Nanobody substitutions against a Xanthomonadales GIY-YIG nuclease family protein

Target, a GIY-YIG nuclease family protein (possibly one domain of it): PWFLYLIECRNGAWYAGISPDVEARYQAHLAGKGARYTRANPPLRLLGSRPFPDRASASRAEWQIKRLPRERKLAFLLDGIAAAAAG

Starting binder, a 120-residue nanobody (VHH): QVQLQESGGGLVQAGGSLRLSCAASGRTEGFDITAWFRQTPGKEREFVAAIIIEDSRLLYADSVKGRLTISRGNAKNTVSLQMNVLKPDDTAVYYCAAFNYRGSKLMSYWGQGTQVTVSS

Folding the sequences together gives this model.
Amino acid sequence: PWFLYLIECRNGAWYAGISPDVEARYQAHLAGKGARYTRANPPLRLLGSRPFPDRASASRAEWQIKRLPRERKLAFLLDGIAAAAAG
Amino acid sequence: QVQLQESGGGLVQAGGSLRLSCAASGRTEGFDITAWFRQTPGKEREFVAAIIIEDSRLLYADSVKGRLTISRGNAKNTVSLQMNVLKPDDTAVYYCAAFNYRGSKLMSYWGQGTQVTVSS
């Protein structure tokens, strides 16, 4: 599975990405090896992740979440976690 | 063992108000996020509102903004949803949810739900 994840950066911005291994990807961001944006604006915390069945669906979700205002980004993530947890 | 219990649901006429409450038991630590979701028959559960506890940031779905207000309750680990100007479309089972960060993931906890029915 692939995951959409959301990072809060020290500048207050929220960075979204996708990965099959969120823990490893987050550690890469912390080490300055993740992305240009998070190298310039270091991560403060990982807000969470939402699973998707494949990379294509995760990529579509990444595009969607990036277009949302900050306050709606977390709702988008939580809604997906709610769906997966409810089973 | 965390358990969430909703209360305050019921039948109300359109335009009316209800206040839902959610209490948690079996946990001494606070949650990182508390939220309300709702589900109508034949549809997927949808997000209603959330609080990010640490900094009290409030989030709302567009469909409820201005009518529903999430707030902390008076007791520890409680959350309320004030529902005003209710519409028949608000009819649903309302679920309380709470979330904690565990490493890179959010762990979720859910109540059993409380029915809200809005008649015309």

The target site combines a helical face, including Leu74, Ala75, Leu78, Ile81 and Ala82, with strand residues Trp14 and Arg45 to Ser49. Charged residues, among them Glu23, Arg70 and Arg72, border this largely nonpolar surface. The starting nanobody covers the helical face with its framework and all three CDRs, while CDR2 also reaches Trp14 and Arg45, and CDR3 reaches Leu47 and Gly48.

Numbering is sequential along each chain, with no antibody scheme. All structures are computed, and each effect reflects a computational assessment of the modelled interface, not a measurement. Each design is made from and compared with the incumbent, the best design up to that point. Substitutions are always in the binder.

1. F99W/Y101I/S104D is predicted to weaken binding. In the incumbent's CDR3, Phe99 rests on target Leu78 and Ile81, Tyr101 on Leu47, and Ser104 on Val22 and Glu23. The new design has no reliable pose, so its contacts are unknown. Aspartate might be repelled by target Glu23, but any of the three substitutions could be responsible.

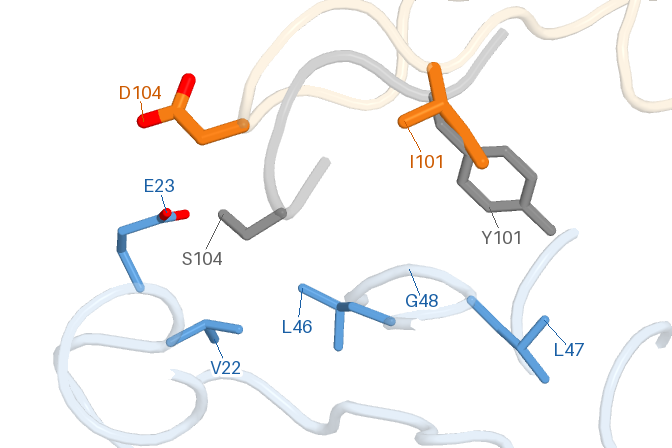
S104D and Y101I, laid onto the earlier pose near target Val22, Glu23 and Leu47, with old side chains gray, new ones orange and target residues blue. Here and below, any dashes link polar atoms that lie close in one sampled model; the text counts only contacts that most of the models share.

2. S104G on its own weakens predicted binding. Glycine removes the small side chain that lies against target Val22 and Glu23, and the complex cannot be placed with confidence. This version of CDR3 may depend on that contact, or tolerate extra flexibility poorly.

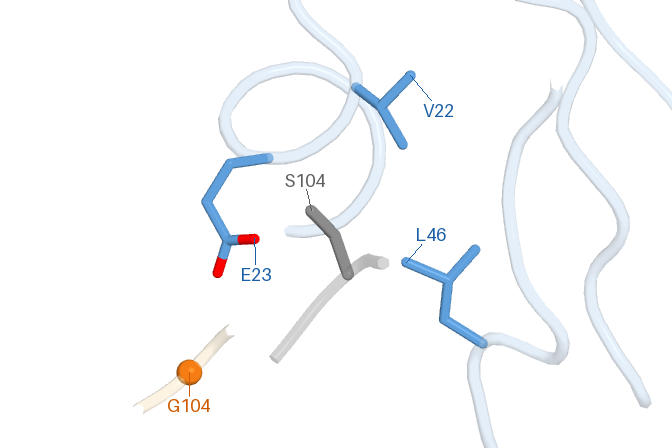
S104G, laid onto the earlier pose beside target Val22, Glu23 and Leu46.

3. Weaker binding is predicted for I52E/L59F/S104D. In CDR2, Ile52 originally meets target Trp14 and Leu74, and Leu59 meets Glu71 and Leu74. Glutamate at 52 would bring a charge to a nonpolar patch, which is usually costly, while Asp104 would again neighbour target Glu23. No dependable pose is available to test either explanation.

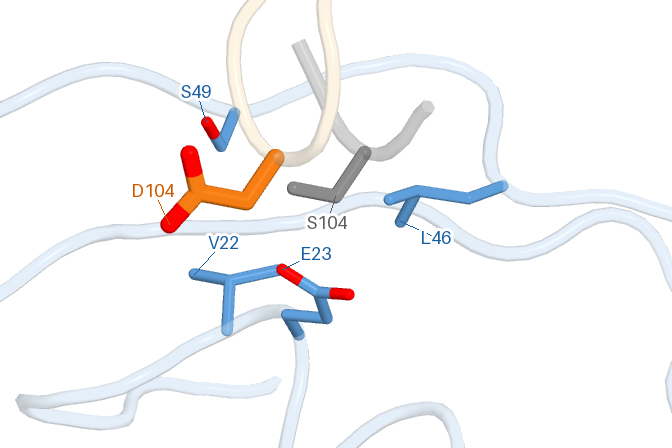
S104D with target Val22, Glu23, Leu46 and Ser49.

4. S108D is predicted to weaken binding. Ser108, in CDR3, only grazes target Ile81 and Ala85, and with aspartate the docking becomes uncertain. So light a contact does little to explain the loss.

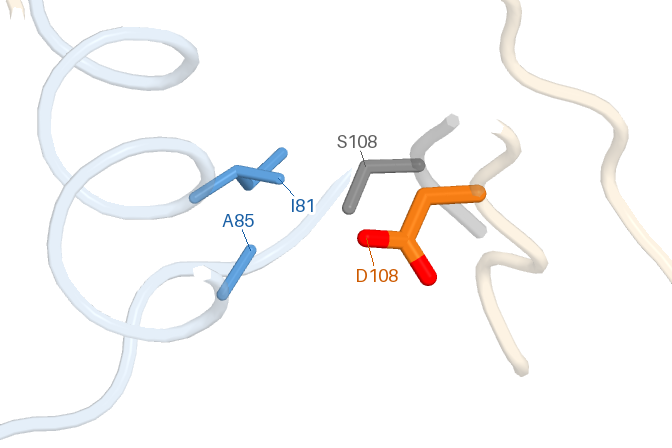
S108D next to target Ile81 and Ala85.

5. R57Y/F99D/S108D also lowers the predicted binding strength. Arg57 in CDR2 has a salt bridge to target Glu8 but sits near the like-charged Arg70, and tyrosine removes that charge. Aspartate replaces the Phe99 ring over target Leu78 and Ile81. The pose is unresolved, and since S108D is unfavorable alone here, little can be concluded about its companions.

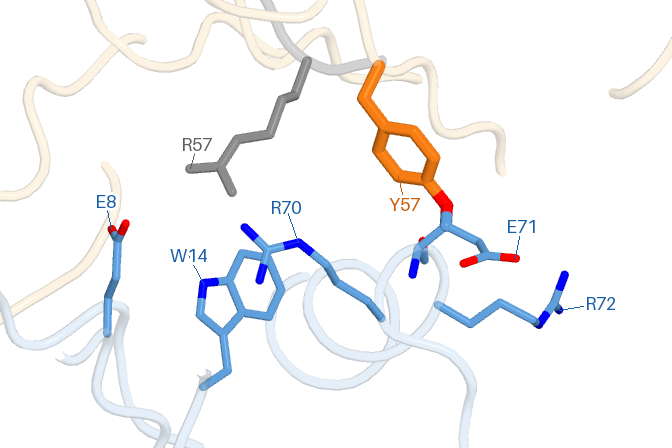
R57Y among target Glu8, Trp14, Arg70, Glu71 and Arg72.

6. With Y101I/L106S/S108D, binding is expected to weaken. Leu106 in CDR3 lies against target Gly48 and Ile81, bridging strand and helix, and serine offers much less nonpolar surface for that role. Tyr101 also gives up the ring that meets target Leu47. No trustworthy pose emerges, and the effects cannot be separated from that of S108D.

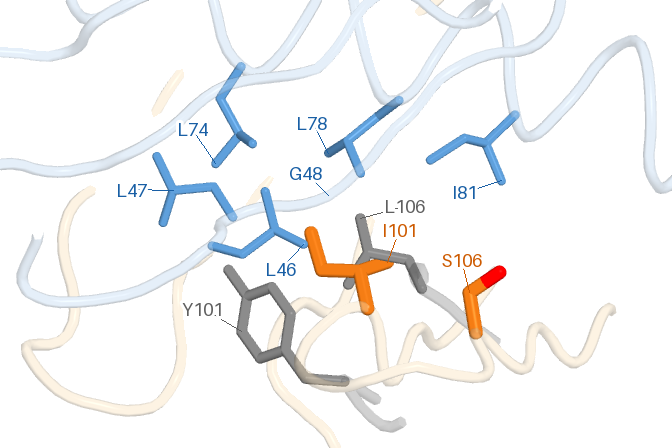
Y101I and L106S, laid onto the earlier pose by target Leu47, Gly48, Leu78 and Ile81.

7. I33L/I52A/G103K is predicted to weaken binding. Ile33 in CDR1 contacts target Leu74 and Leu78, Ile52 covers Trp14 and Leu74, and Gly103 in CDR3 just brushes Glu23 and Leu46. Reshaping one isoleucine and truncating the other may loosen the fit around target Leu74, though the new pose is too uncertain to show this.

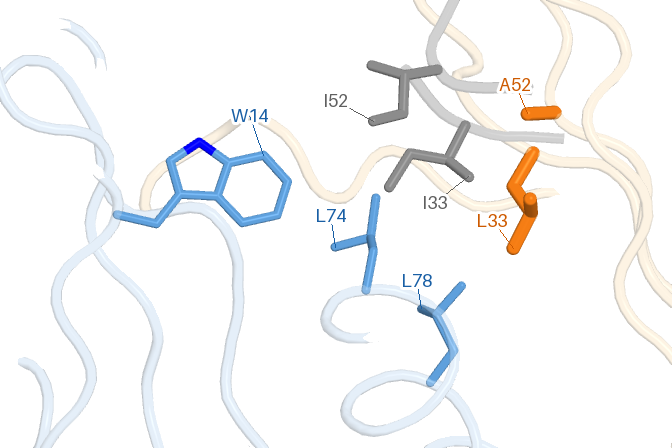
I33L and I52A facing target Trp14, Leu74 and Leu78.

8. The conservative substitution I33V weakens binding in the prediction. Valine keeps isoleucine's branching but is one carbon shorter, and the design has no settled pose. The full side chain may be needed to reach target Leu74 and Leu78.

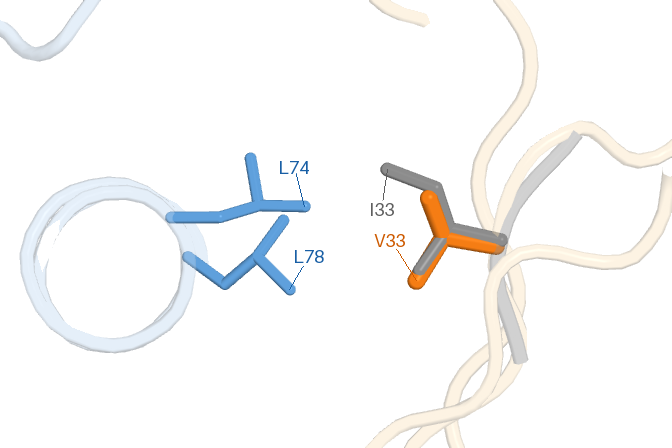
I33V, laid onto the earlier pose against target Leu74 and Leu78.

9. L59F/F99D/S104Q leaves predicted binding about the same, so the incumbent stays. Phe59 adds target Trp14 to its contacts with Glu71 and Leu74. Gln104 keeps target Val22, leaves Glu23 and forms a backbone hydrogen bond to Ser49. Asp99 holds no lasting contact, but binder Phe47 and Leu106 now reach target Leu78. Meanwhile, binder Ile33 loses target Leu78, Ile52 loses Trp14 and Trp110 loses Ala82. Gains and losses seem to cancel, suggesting that Phe99 is replaceable when other contacts rearrange.

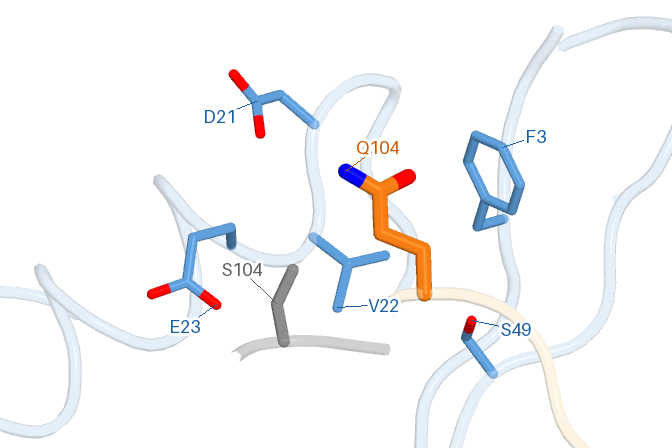
S104Q near target Val22, Glu23 and Ser49, with the old binder laid onto the new pose.

10. E54W is predicted to weaken binding. Glu54 in CDR2 forms a salt bridge with target Arg45, which a bulky, neutral tryptophan cannot make. The model yields no convincing pose, and the lost charge pair is a plausible cause.

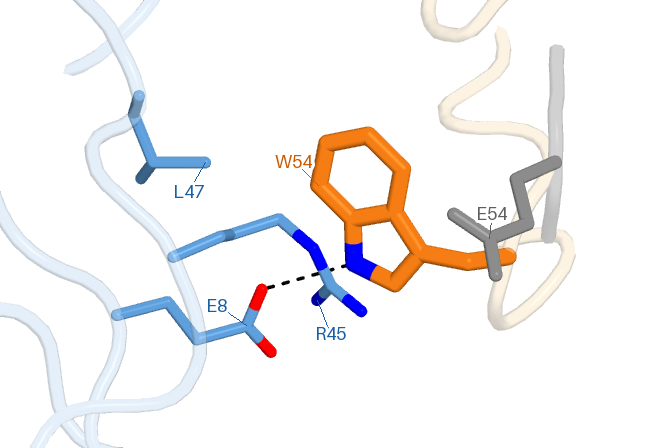
E54W with target Glu8, Arg45 and Leu47.

11. G103R/K105R/L106M is predicted to strengthen binding and becomes the incumbent. Met106 retains target Gly48 and Ile81 and also reaches Leu78. Arg103 makes no persistent contact, and Arg105, like the lysine before it, only skims target Ser49. Elsewhere, binder Leu59 gains target Trp14, and Tyr101 shifts from Leu47 to Gly48. Methionine's longer, flexible chain may fit better between strand and helix, but its contribution is not isolated.

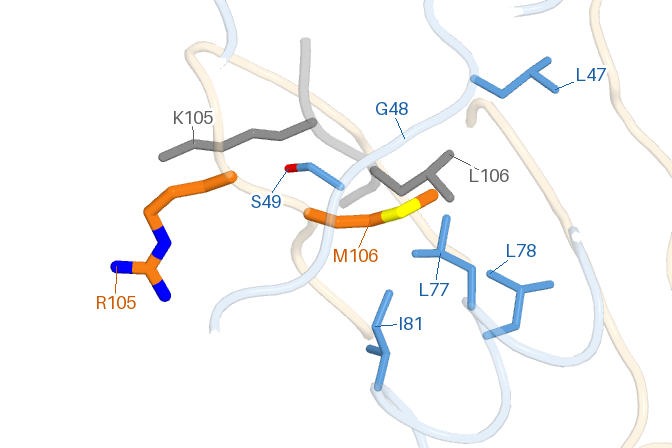
L106M and K105R near target Gly48, Ser49, Leu78 and Ile81.

12. S104G strengthens predicted binding and is carried forward. In the incumbent, Ser104 now makes a backbone hydrogen bond to target Ser49. Glycine keeps it and adds one to Glu23, and binder Tyr101 also hydrogen-bonds to Glu23. The same substitution is unfavorable in design 2, where serine rests against target Val22 and Glu23. The altered loop presumably relies on its backbone here, making glycine's conformational freedom useful.

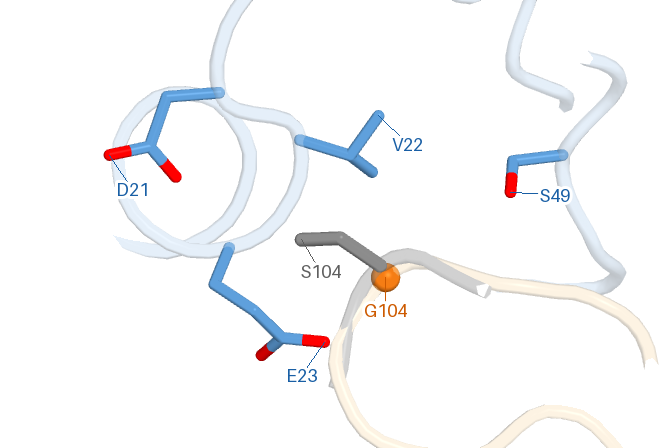
S104G beside target Asp21, Val22, Glu23 and Ser49.

13. Stronger binding is predicted for Y101I, which is retained. Tyr101 contacts target Glu23, Leu46 and Gly48. Isoleucine gives up Glu23, including the hydrogen bond, and lies along Leu46, Leu47 and Gly48. A compact nonpolar side chain appears to suit this strand better in the current loop. Designs 1 and 6 also contain Y101I, but with other substitutions and the original CDR3 background.

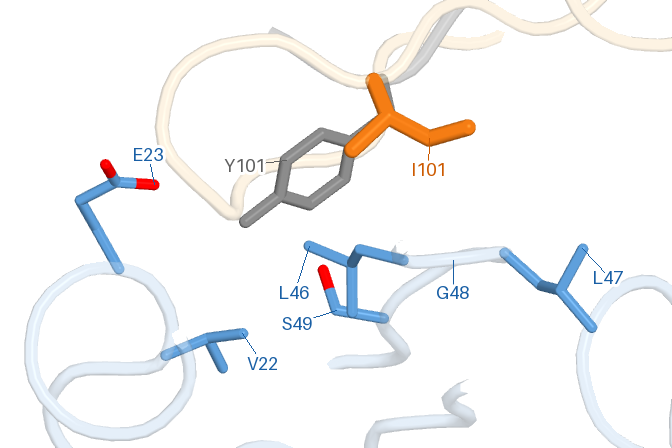
Y101I with target Glu23, Leu46, Leu47 and Gly48.

14. R57Y/L59I/R102E is predicted to strengthen binding, and all three substitutions enter the incumbent. Arg57 pairs with target Glu8 but is close to the positive Arg45 and Arg70. Tyrosine trades that salt bridge for contact with Trp14 and Arg70 and a hydrogen bond to Arg70. Ile59 keeps target Leu74 but drops Trp14 and Glu71, while position 102 in CDR3 has no stable contact before or after. Binder Met106 gains a backbone hydrogen bond to target Ser49, and Phe37 loses Asp79. Relief of charge repulsion may help, though no substitution can be credited alone.

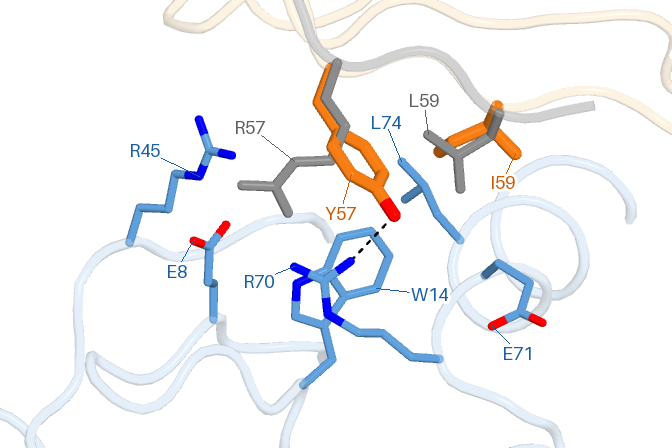
R57Y and L59I among target Glu8, Trp14, Arg45, Arg70 and Leu74.

15. T34M/Y57L/I59L makes no appreciable difference to predicted binding and is not kept. Leu57 still meets target Trp14 but loses Arg70 and its hydrogen bond. Either residue at 59 contacts target Leu74, and position 34 in CDR1 stays clear of the target. The tyrosine's hydrogen bond therefore seems dispensable, at least in this combination.

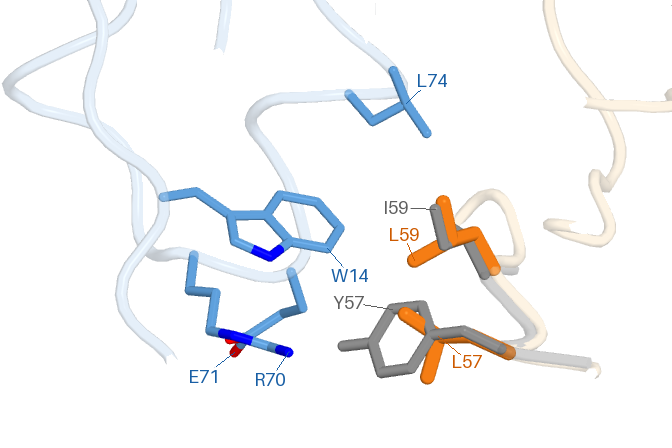
I59L and Y57L near target Trp14, Arg70, Glu71 and Leu74.

16. Predicted binding is essentially unchanged by R105W, so arginine stays. Both side chains lie against target Phe3, while binder Gly104 loses its backbone hydrogen bond to Glu23 in the new design. The contact with Phe3 apparently accepts either a long charged chain or an aromatic ring.

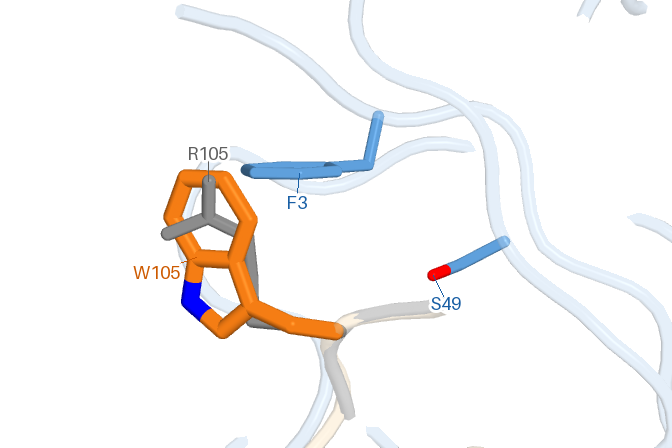
R105W beside target Phe3 and Ser49.

17. T28D/I59L/S108D is predicted to strengthen binding and takes over as the incumbent. Asp108 sits against target Ile81, which serine only grazes. Leu59 restores the starting residue and keeps target Leu74, and position 28 in CDR1 has no regular contact either way. Binder Tyr57 no longer rests on target Arg70 but keeps its hydrogen bond. These small shifts do not clearly explain the gain. Given design 4, tolerance of Asp108 seems to depend on the surrounding sequence.

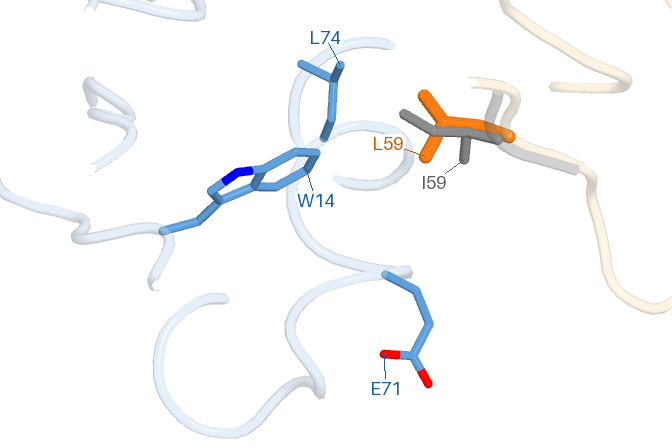
I59L with target Trp14, Glu71 and Leu74.

18. A50V/Y57V/G104L is predicted to weaken binding greatly and is discarded. Val50 in CDR2 meets target Leu74 and Leu78, where alanine only brushes Leu78. Val57 loses target Trp14 and Arg70. Leu104 contacts target Glu23, Tyr26 and Leu46, but both it and Met106 lose their backbone hydrogen bonds to Ser49. Binder Ile101 also leaves target Gly48, and Arg105 leaves Phe3. Binder Leu59 gains target Glu71, while Asp55 approaches the like-charged Glu8. Leucine may displace CDR3 from the strand, though the losses in CDR2 could matter as much.

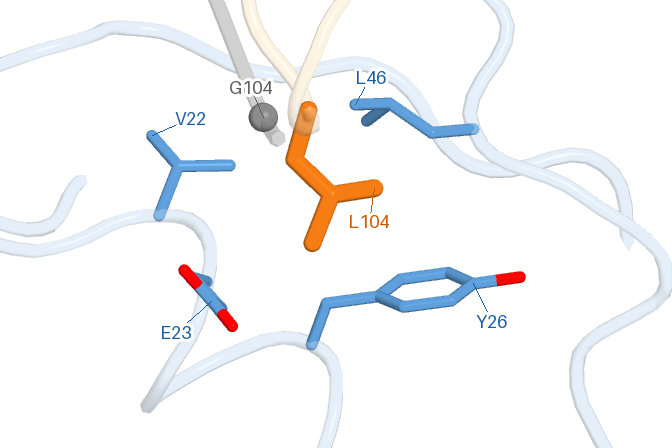
G104L among target Val22, Glu23, Tyr26 and Leu46.

The best design overall is design 17, which differs from the start by T28D/R57Y/Y101I/R102E/G103R/S104G/K105R/L106M/S108D. Its interface is modelled with confidence, and its predicted binding is much stronger than the starting design's.

Final binder: QVQLQESGGGLVQAGGSLRLSCAASGRDEGFDITAWFRQTPGKEREFVAAIIIEDSYLLYADSVKGRLTISRGNAKNTVSLQMNVLKPDDTAVYYCAAFNIERGRMMDYWGQGTQVTVSS

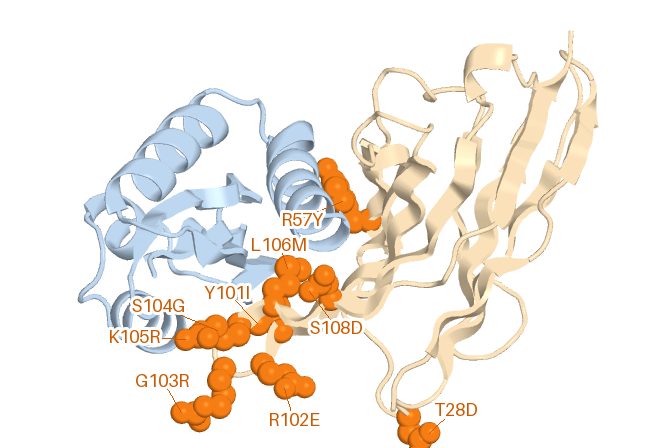
The whole final complex, with the target pale blue, the binder pale orange and side chains that differ from the start as orange spheres.

The predictions favor nonpolar coverage of the target's helical face. Binder Ile33, Ile52 and Leu59 surround target Leu74, while Phe37, Phe47, Phe99 and Trp110 cover the surface formed by Ala75, Leu78, Ile81, Ala82 and Ala85. Along the target strand from Leu46 to Ser49, they favor a compact hydrophobic residue at binder 101, a flexible hydrophobic one at 106, and glycine at 104 once the loop is remodelled, with 104 and 106 making backbone hydrogen bonds to Ser49. Position 105 accepts arginine or tryptophan against target Phe3.

At the rim, the favored design pairs acidic binder residues with target arginines: Glu54 and Asp55 with Arg45, and Asp62 with Arg72. Position 57 appears to suit a neutral side chain large enough to reach target Trp14, such as tyrosine or leucine. The predictions argue against shortening Ile33 or replacing Glu54 with tryptophan, and less directly against a charged or tiny residue at 52, serine at 106, or substitutions that pull CDR3 away from target Ser49. Preferences at 104 and 108 appear to depend on the rest of the binder, so they are worth rechecking whenever CDR3 changes.